# Mutating a minibinder against a Rieske domain-containing protein

The target is a Rieske domain-containing protein from an Acidobacteriota bacterium, possibly just one domain of it.

Target sequence: MTRRQRKLLLAAGAAGLAVAAWKLAPPRTPHGPAGCDAALWNHVYHPARLEVIEPCKTVEGEIVLVRHEDDGDLHILLDVADKSLLSEANFSKQHGALVLEPICQKEPTQEDAIEPCRNYAGPMFAVHKGMRVRVTGSYVRDGKHGGWMEIHPVTSMVAIP

Starting minibinder, 89 residues: MERFRYGNLILDAFLPPEERRRGRGRMILVKITYEPGVTERMEDVSEESLREAIRAFLRRKGEDPRDFEAKLYFSEITEEYLAVIKRKR

Modelled complex:
């Protein structure tokens, strides 16, 4: 056995052990209420303004606007078929769309948001206008913005056809 | 959701979450669009036509339109009219 063969076997063995250990371990599923990651709430900016209606809810729709906020969050408008998810403020202020707030998607430029996003290790999303998505997160009412409805924080967001 | 047709307009009516908790139906959210195949733009629908459609919807529900007020919003993002209909106090 050559020195090169030994190095290749050790590298393959290390990669194989990591892959095997990964396959044998159960998936780490965060068990918040109904499949949401409750630990994300530790990183929500000013959480007291949010009245939780359903701790974990899944919705589908088309993204019609994506905006980056100074607190590091995305502000997304989701056009949902079931408008009974929405309040008057969604109609008057948010184009009749459901608000999605994936947290800590960028470094905050707002000083009081730096600490909430410190050590954030949650999901990061790449999304754009025109995507259809399935979104899971906390369904809340934002009392500071006239009571519009949001999914905030977002645990998962995946593209759908 | 309740769908109402008036001329070439479609009114889709929804109760917001706070109305479902109260069970009173004092506020109704309405999305207003053209029927499929209409080539005219919703942006160009007159306020008078929109309010006539809303009154017809309220009458169909057995209500007097004079008991309600409606605020109209146009969404340039979705190209739809949105109405918030509230019972007067």
């Amino acid at each position: 056995m050559t020195r090169r063969q030994r190095k290749l076997l050790l590298a393959a063995g290390a990669a194989g052990l990591a892959v095997a250990a990964w396959k044998l371990a159960p998936p780490r599923t965060p068990h918040g209420p109904a499949g949401c990651d409750a630990a994300l709430w530790n990183h929500v900016y000013h959480p007291a303004r949010l009245e939780v209606i359903e701790p974990c809810k899944t919705v589908e729709g088309e993204i019609v606007l994506v905006r980056h906020e100074d607190d590091g969050d995305l502000h997304i408008l989701l056009d949902v078929a079931d408008k009974s998810l929405l309040s008057e403020a969604n109609f008057s202020k948010q184009h009749g769309a459901l608000v999605l707030e994936p947290i800590c998607q960028k470094e905050p430029t707002q000083e009081d948001a730096i600490e909430p996003c410190r050590n954030y290790a949650g999901p990061m999303f790449a999304v754009h206008k025109g995507m259809r998505v399935r979104v899971t997160g906390s369904y809340v009412r934002d009392g500071k913005h006239g009571g519009w409805m949001e999914i905030h924080p977002v645990t998962s967001m995946v593209a759908i056809p | 959701m309740e769908r109402f047709r008036y001329g070439n307009l479609i009114l889709d009516a929804f109760l917001p979450p706070e109305e479902r908790r109260r069970g009173r139906g004092r506020m109704i959210l309405v999305k207003i669009t053209y029927e499929p195949g209409v080539t005219e733009r919703m942006e160009d629908v007159s306020e008078e036509s929109l309010r006539e459609a809303i009154r017809a919807f309220l009458r169909r529900k057995g209500e007097d339109p004079r008991d309600f007020e409606a605020k109209l919003y146009f969404s340039e993002i979705t190209e739809e009219y949105l109405a918030v209909i509230k019972r007067k106090r």

The site lies mainly along target residues D79 to G96, with V64 nearby. It mixes charged side chains (D79, K83, E88), polar ones (S84, S92, H95) and hydrophobic ones (L86, F91). All structures and binding outcomes here are computed, not measured. Each variant is made from the incumbent, the best design so far, and compared with it. Mutations always refer to the binder.

1. What does P16→K do to the starting design? Predicted affinity decreases. The lysine forms hydrogen bonds to the backbone of target S84 and L86, which the proline only grazes. However, binder P17 loses target L85 and binder L29 loses target S87, which may outweigh the new bonds.

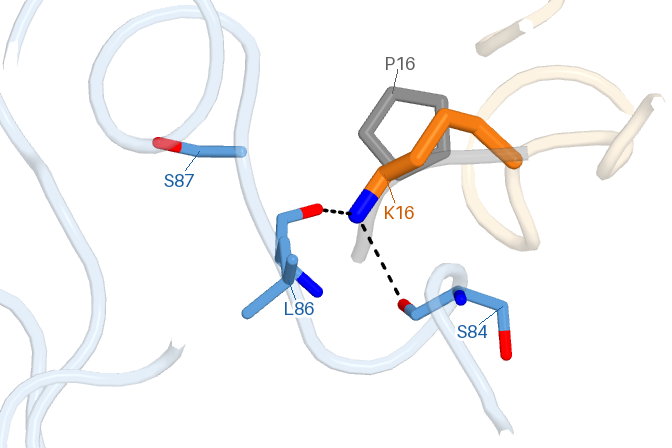
P16→K near target S84, L86 and S87, with the old side chain gray, the new one orange and target residues blue. Dashes in these pictures mark polar contacts in a single prediction; the description keeps to bonds found in a majority of the models.

2. How do F14→Y, R21→E, I77→G and L82→P fare together? They come out far behind in the prediction, with no reliable binding arrangement. Glycine removes a side chain that rests on target V64 and H95, and proline may disrupt the binder's fifth strand, but neither effect is isolated.

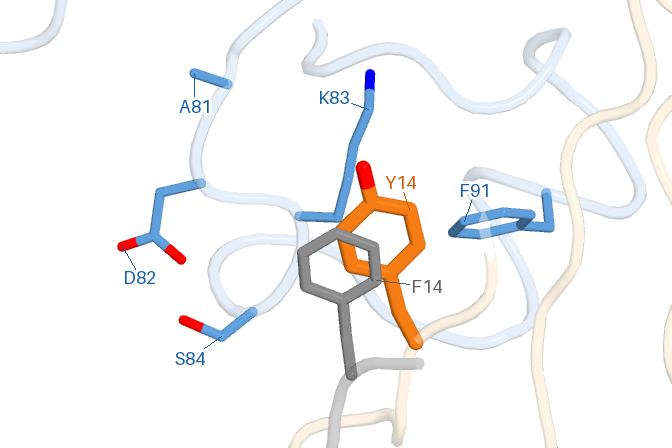
F14→Y beside target D82, K83 and S84.

3. What follows from L29→W, in the third strand? Predicted affinity decreases sharply. Tryptophan keeps leucine's contacts with target S87 and F91 and adds L86 and E88, yet binder F14 loses target D82 and S84. The bulky ring may gain its contacts by displacing other parts of the interface.

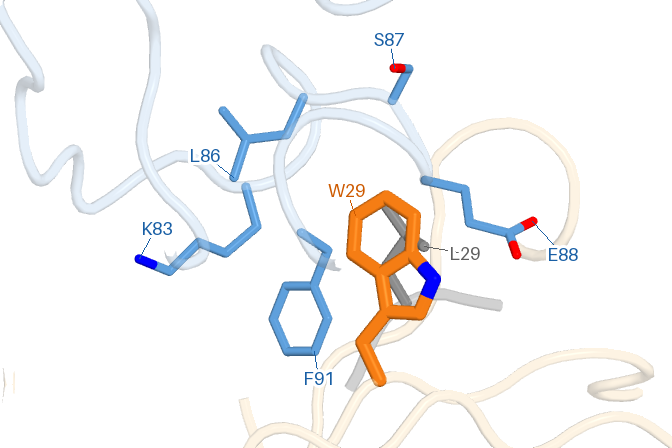
L29→W among target L86, S87, E88 and F91.

4. Does the loop mutation R20→K matter? Predicted affinity is about unchanged, and the incumbent stays. Lysine keeps a hydrogen bond to target S84 but gives up arginine's packing and backbone bond there, suggesting that those extras contribute little.

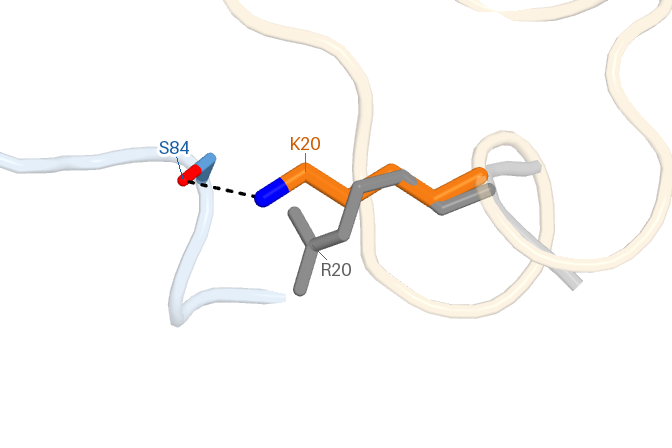
R20→K next to target S84.

5. What happens with L15→V, R21→H, L82→V and A83→F? The set is predicted to destabilize the complex greatly, leaving the binder's placement uncertain. Of the original residues, only L82 is firmly engaged, against target F91, H95 and G96. Shortening it beside a new phenylalanine could spoil that fit, though the other mutations may contribute.

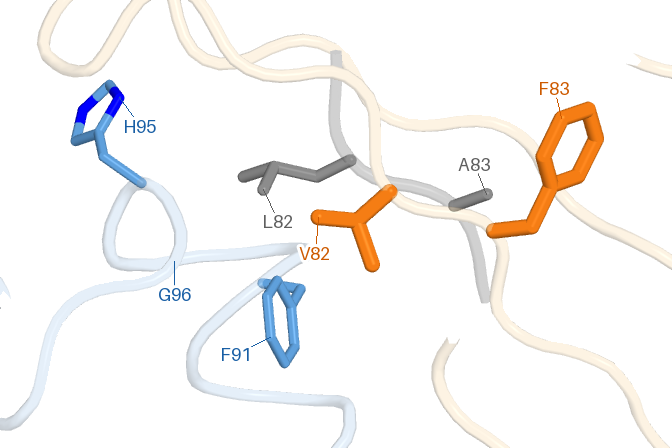
L82→V and A83→F with target F91, H95 and G96.

6. Where does a variant with F14→Y, R20→Q, Y73→F and I77→Q land? It falls far behind in the prediction and has no dependable docked position. Every replaced residue touches the target, at D82 to S84, S92, or V64 and H95, so the loss cannot be traced to one mutation.

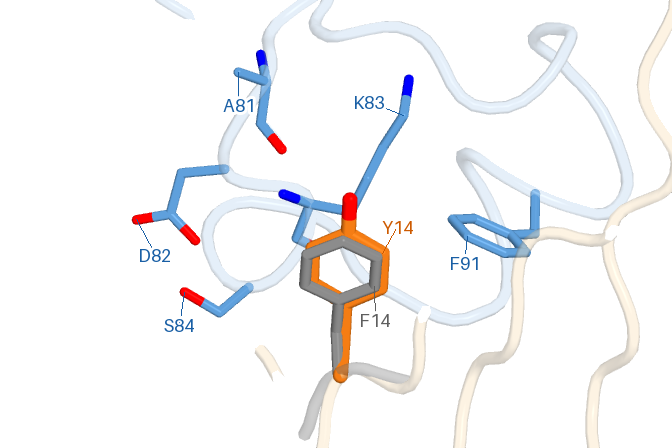
F14→Y overlaid on the earlier pose, near target D82, K83 and S84.

7. What comes of reversing a loop charge with E18→R? Predicted affinity decreases. Glutamate skims target S87 and E88, and although arginine might be expected to pair with E88, it finds no lasting partner. The contacts do not explain the decline.

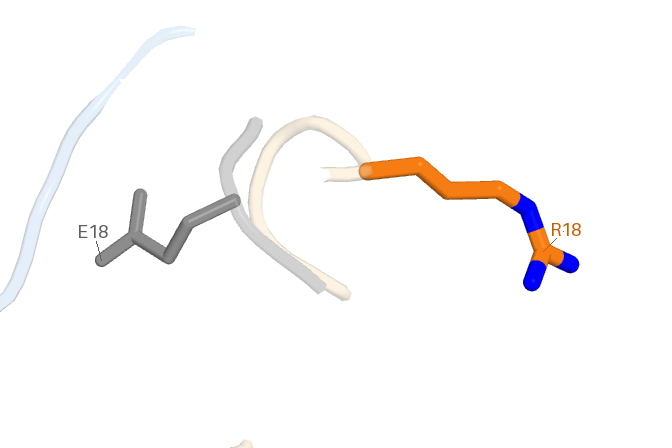
E18→R, with the old binder laid onto the new pose.

8. How does the complex respond to L15→A, P17→A, R21→Q and K31→Y? It is predicted to be much less stable, and no trustworthy pose emerges. Binder P17 normally lies against target L85, L86 and M149, while the other three make only glancing contact. Losing the proline is a plausible but unproven cause.

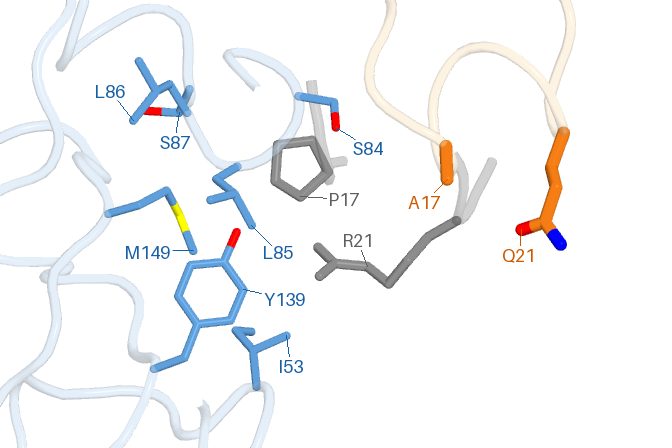
P17→A and R21→Q overlaid on the earlier pose, near target I53, L85, L86 and M149.

9. What about L15→A alone? It comes out behind in the prediction. Both side chains merely brush target S84, so the contacts offer no explanation. Leucine may instead support the binder's second strand.

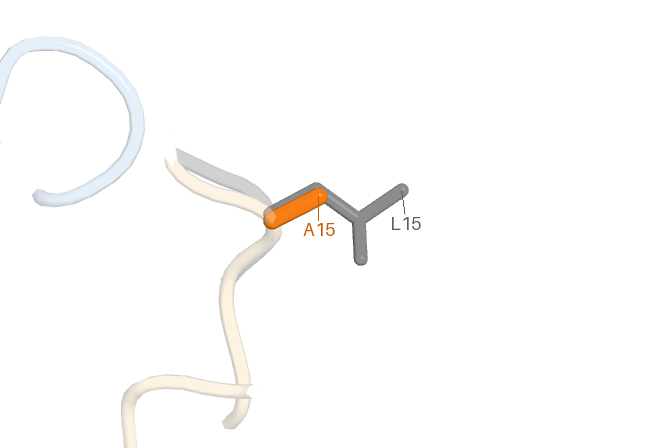
Close-up of L15→A in the binder.

10. How does R20→Y compare with the incumbent? Predicted affinity drops steeply, and the binder cannot be placed with confidence. Since arginine and lysine both hydrogen-bond to target S84 and fare alike, this loop position may prefer a flexible, positive side chain to a rigid ring.

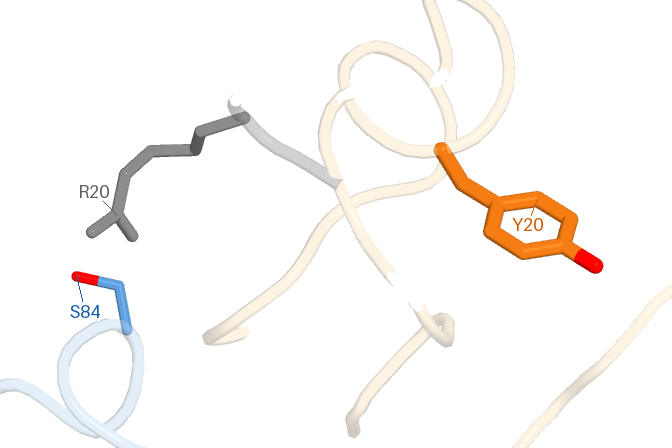
R20→Y overlaid on the earlier pose, beside target S84.

11. What is the effect of E18→L? It is predicted to destabilize the complex. Leucine reaches target M149, but binder P17 loses target L85. With arginine also behind here, glutamate may help the loop in a way its faint contacts do not reveal.

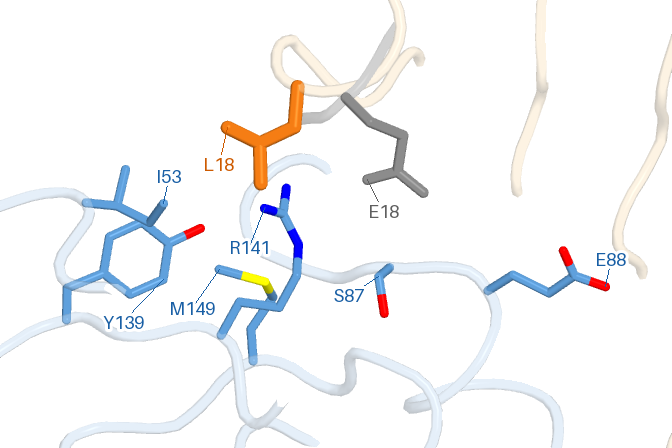
E18→L with target S87, E88 and M149.

12. How do L29→F, V30→A, T78→K and L82→P perform? The variant finishes far behind in the prediction, without a credible binding mode. Both leucines normally press against target F91, and proline removes a backbone hydrogen-bond donor from a strand. Either disturbance could matter, as could the other mutations.

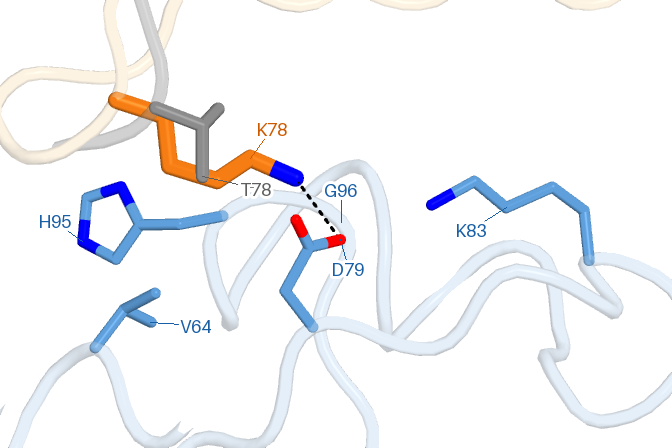
T78→K near target V64, D79 and H95.

13. What does one extra carbon do in V84→L? It greatly decreases predicted affinity, and the pose becomes unreliable. Valine sits in the fifth strand against target E88 and F91. Its compact, beta-branched shape suits strands and may fit a space that leucine cannot.

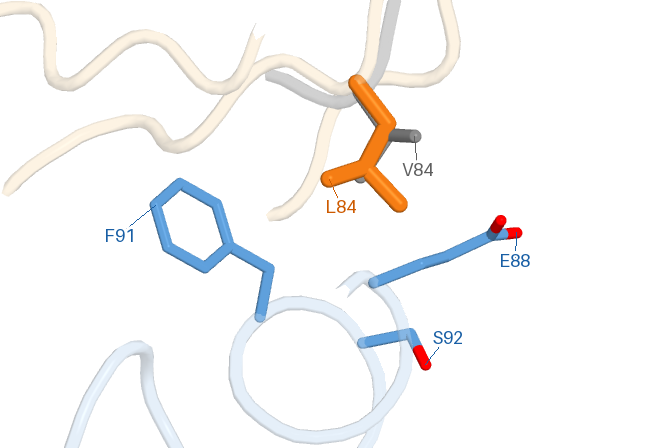
V84→L beside target E88, F91 and S92.

14. What results from E80→R, in the same strand? Predicted affinity increases, and this variant becomes the incumbent. Glutamate sits near the similarly negative target D79, whereas arginine forms a salt bridge with it. Turning repulsion into attraction apparently outweighs arginine's closeness to the positive target K83.

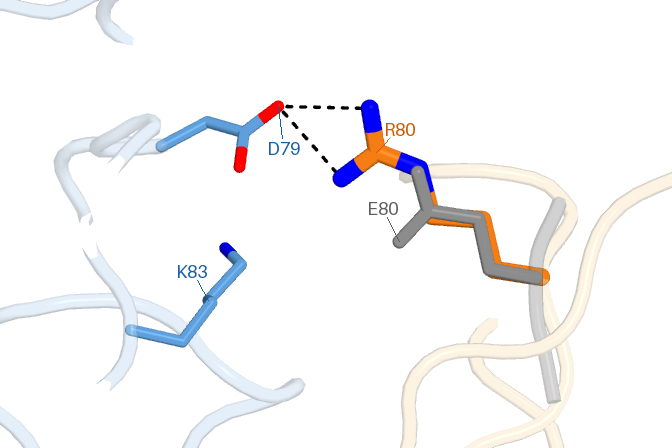
E80→R with target D79 and K83.

15. With binder R80 carried forward, how does Y73→H fare? It comes out behind in the prediction. Either ring leans on target S92 from the fourth strand, so the contacts leave the difference unexplained. Tyrosine's larger surface may cover the spot better.

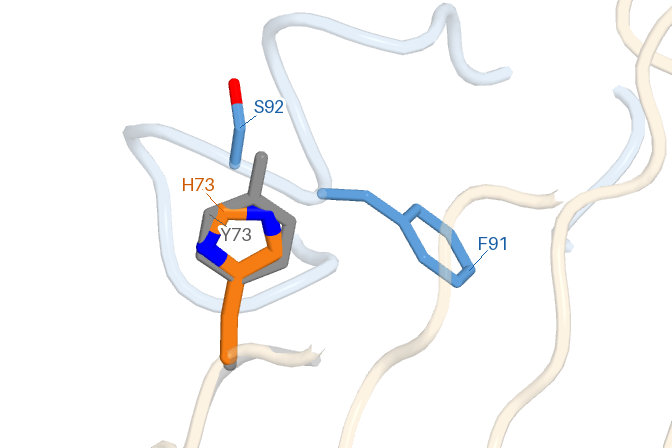
Y73→H near target F91 and S92.

16. What do F14→W, P16→K, R26→L and K31→V do together? They are predicted to stabilize the complex, and all four join R80 in the new incumbent. Tryptophan lies against target K83 and S84, where phenylalanine meets D82 and K83. Valine settles onto target K83 and F91, which lysine only grazes, perhaps also easing charge repulsion. Binder K16 again bonds to the backbone of target S84 and L86, while position 26 has no steady target contact. P16→K alone was behind earlier, so it either depends on context or is offset by its companions.

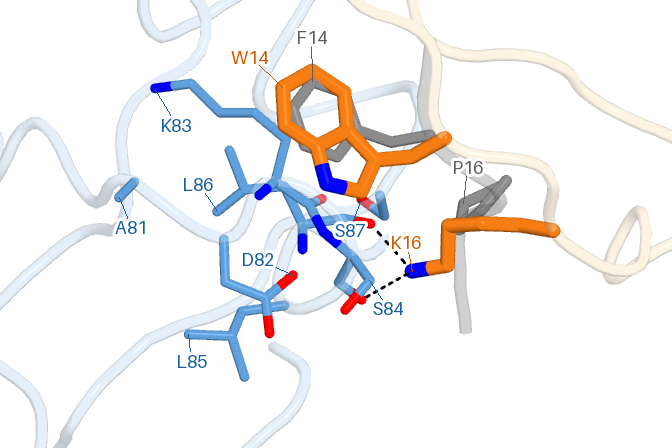
F14→W and P16→K along target A81 to S87.

17. Where do W14→Y, V30→Y, L82→Y and V84→K leave the design? Predicted affinity decreases greatly. Binder Y82 adds a hydrogen bond to the backbone of target H95, but binder K84 lacks valine's contact with target F91, and binder K86 loses its salt bridge to target E88. These losses may dominate, though no mutation is tested alone.

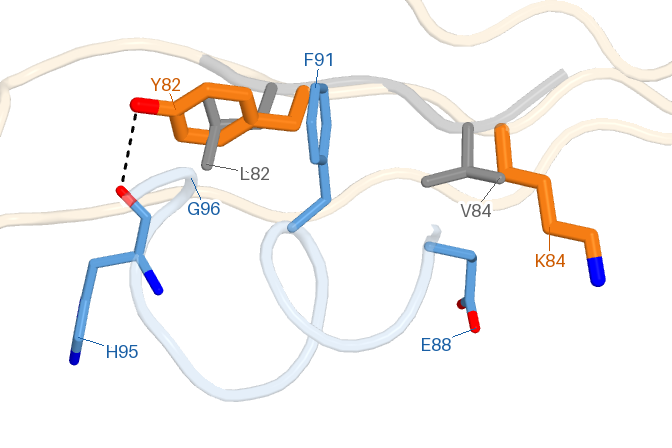
L82→Y and V84→K with target E88, F91, H95 and G96.

18. How does L82→E turn out? It is predicted to destabilize the complex. Glutamate still touches target F91 and bonds to the backbone of G96, but loses leucine's packing against H95 and G96. The bond probably does not repay the cost of putting a charge in this snug spot.

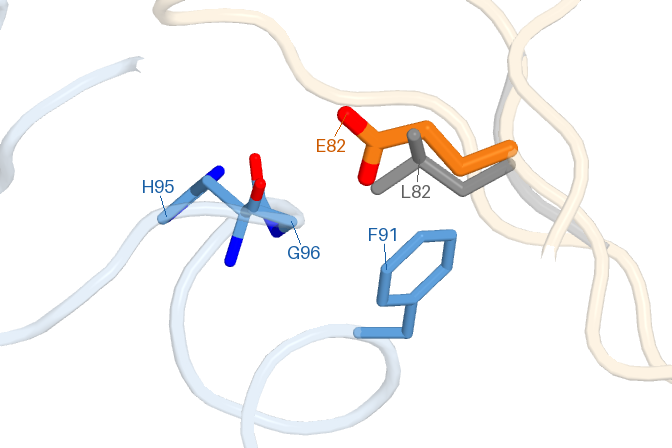
L82→E beside target F91, H95 and G96.

The best design overall is variant 16, which carries F14→W, P16→K, R26→L, K31→V and E80→R and comes out far ahead of the start in the prediction, with a confidently modelled interface.

Final sequence: MERFRYGNLILDAWLKPEERRRGRGLMILVVITYEPGVTERMEDVSEESLREAIRAFLRRKGEDPRDFEAKLYFSEITERYLAVIKRKR

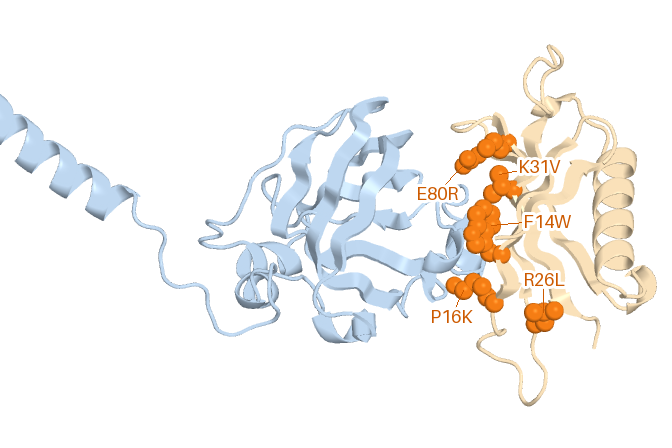
The final complex, with the target pale blue, the binder pale orange and side chains that differ from the start as orange spheres.

The predictions favor a binder that surrounds target F91 with modestly sized aliphatic side chains, here L29, V31, L82 and V84. Beside this cluster, binder I77 covers target V64, L65 and H95, binder S75 hydrogen-bonds to target H95, and tyrosine is preferred to histidine at binder position 73, against target S92.

They also favor positive partners for the target's acids: binder R80 for D79, the only gain isolated to a single mutation, and probably binder K86 for E88. Around target K83 to L86, the large ring of binder W14 and the hydrogen bonds of K16 are supported only as part of a combination.

The predictions argue against enlarging binder L29 or V84, putting a charge at 82, trimming L15, replacing E18 with arginine or leucine, or placing tyrosine at 20, where arginine or lysine serves. A new contact is a poor guide on its own, because several variants gain one while losing existing packing and fall behind in predicted affinity.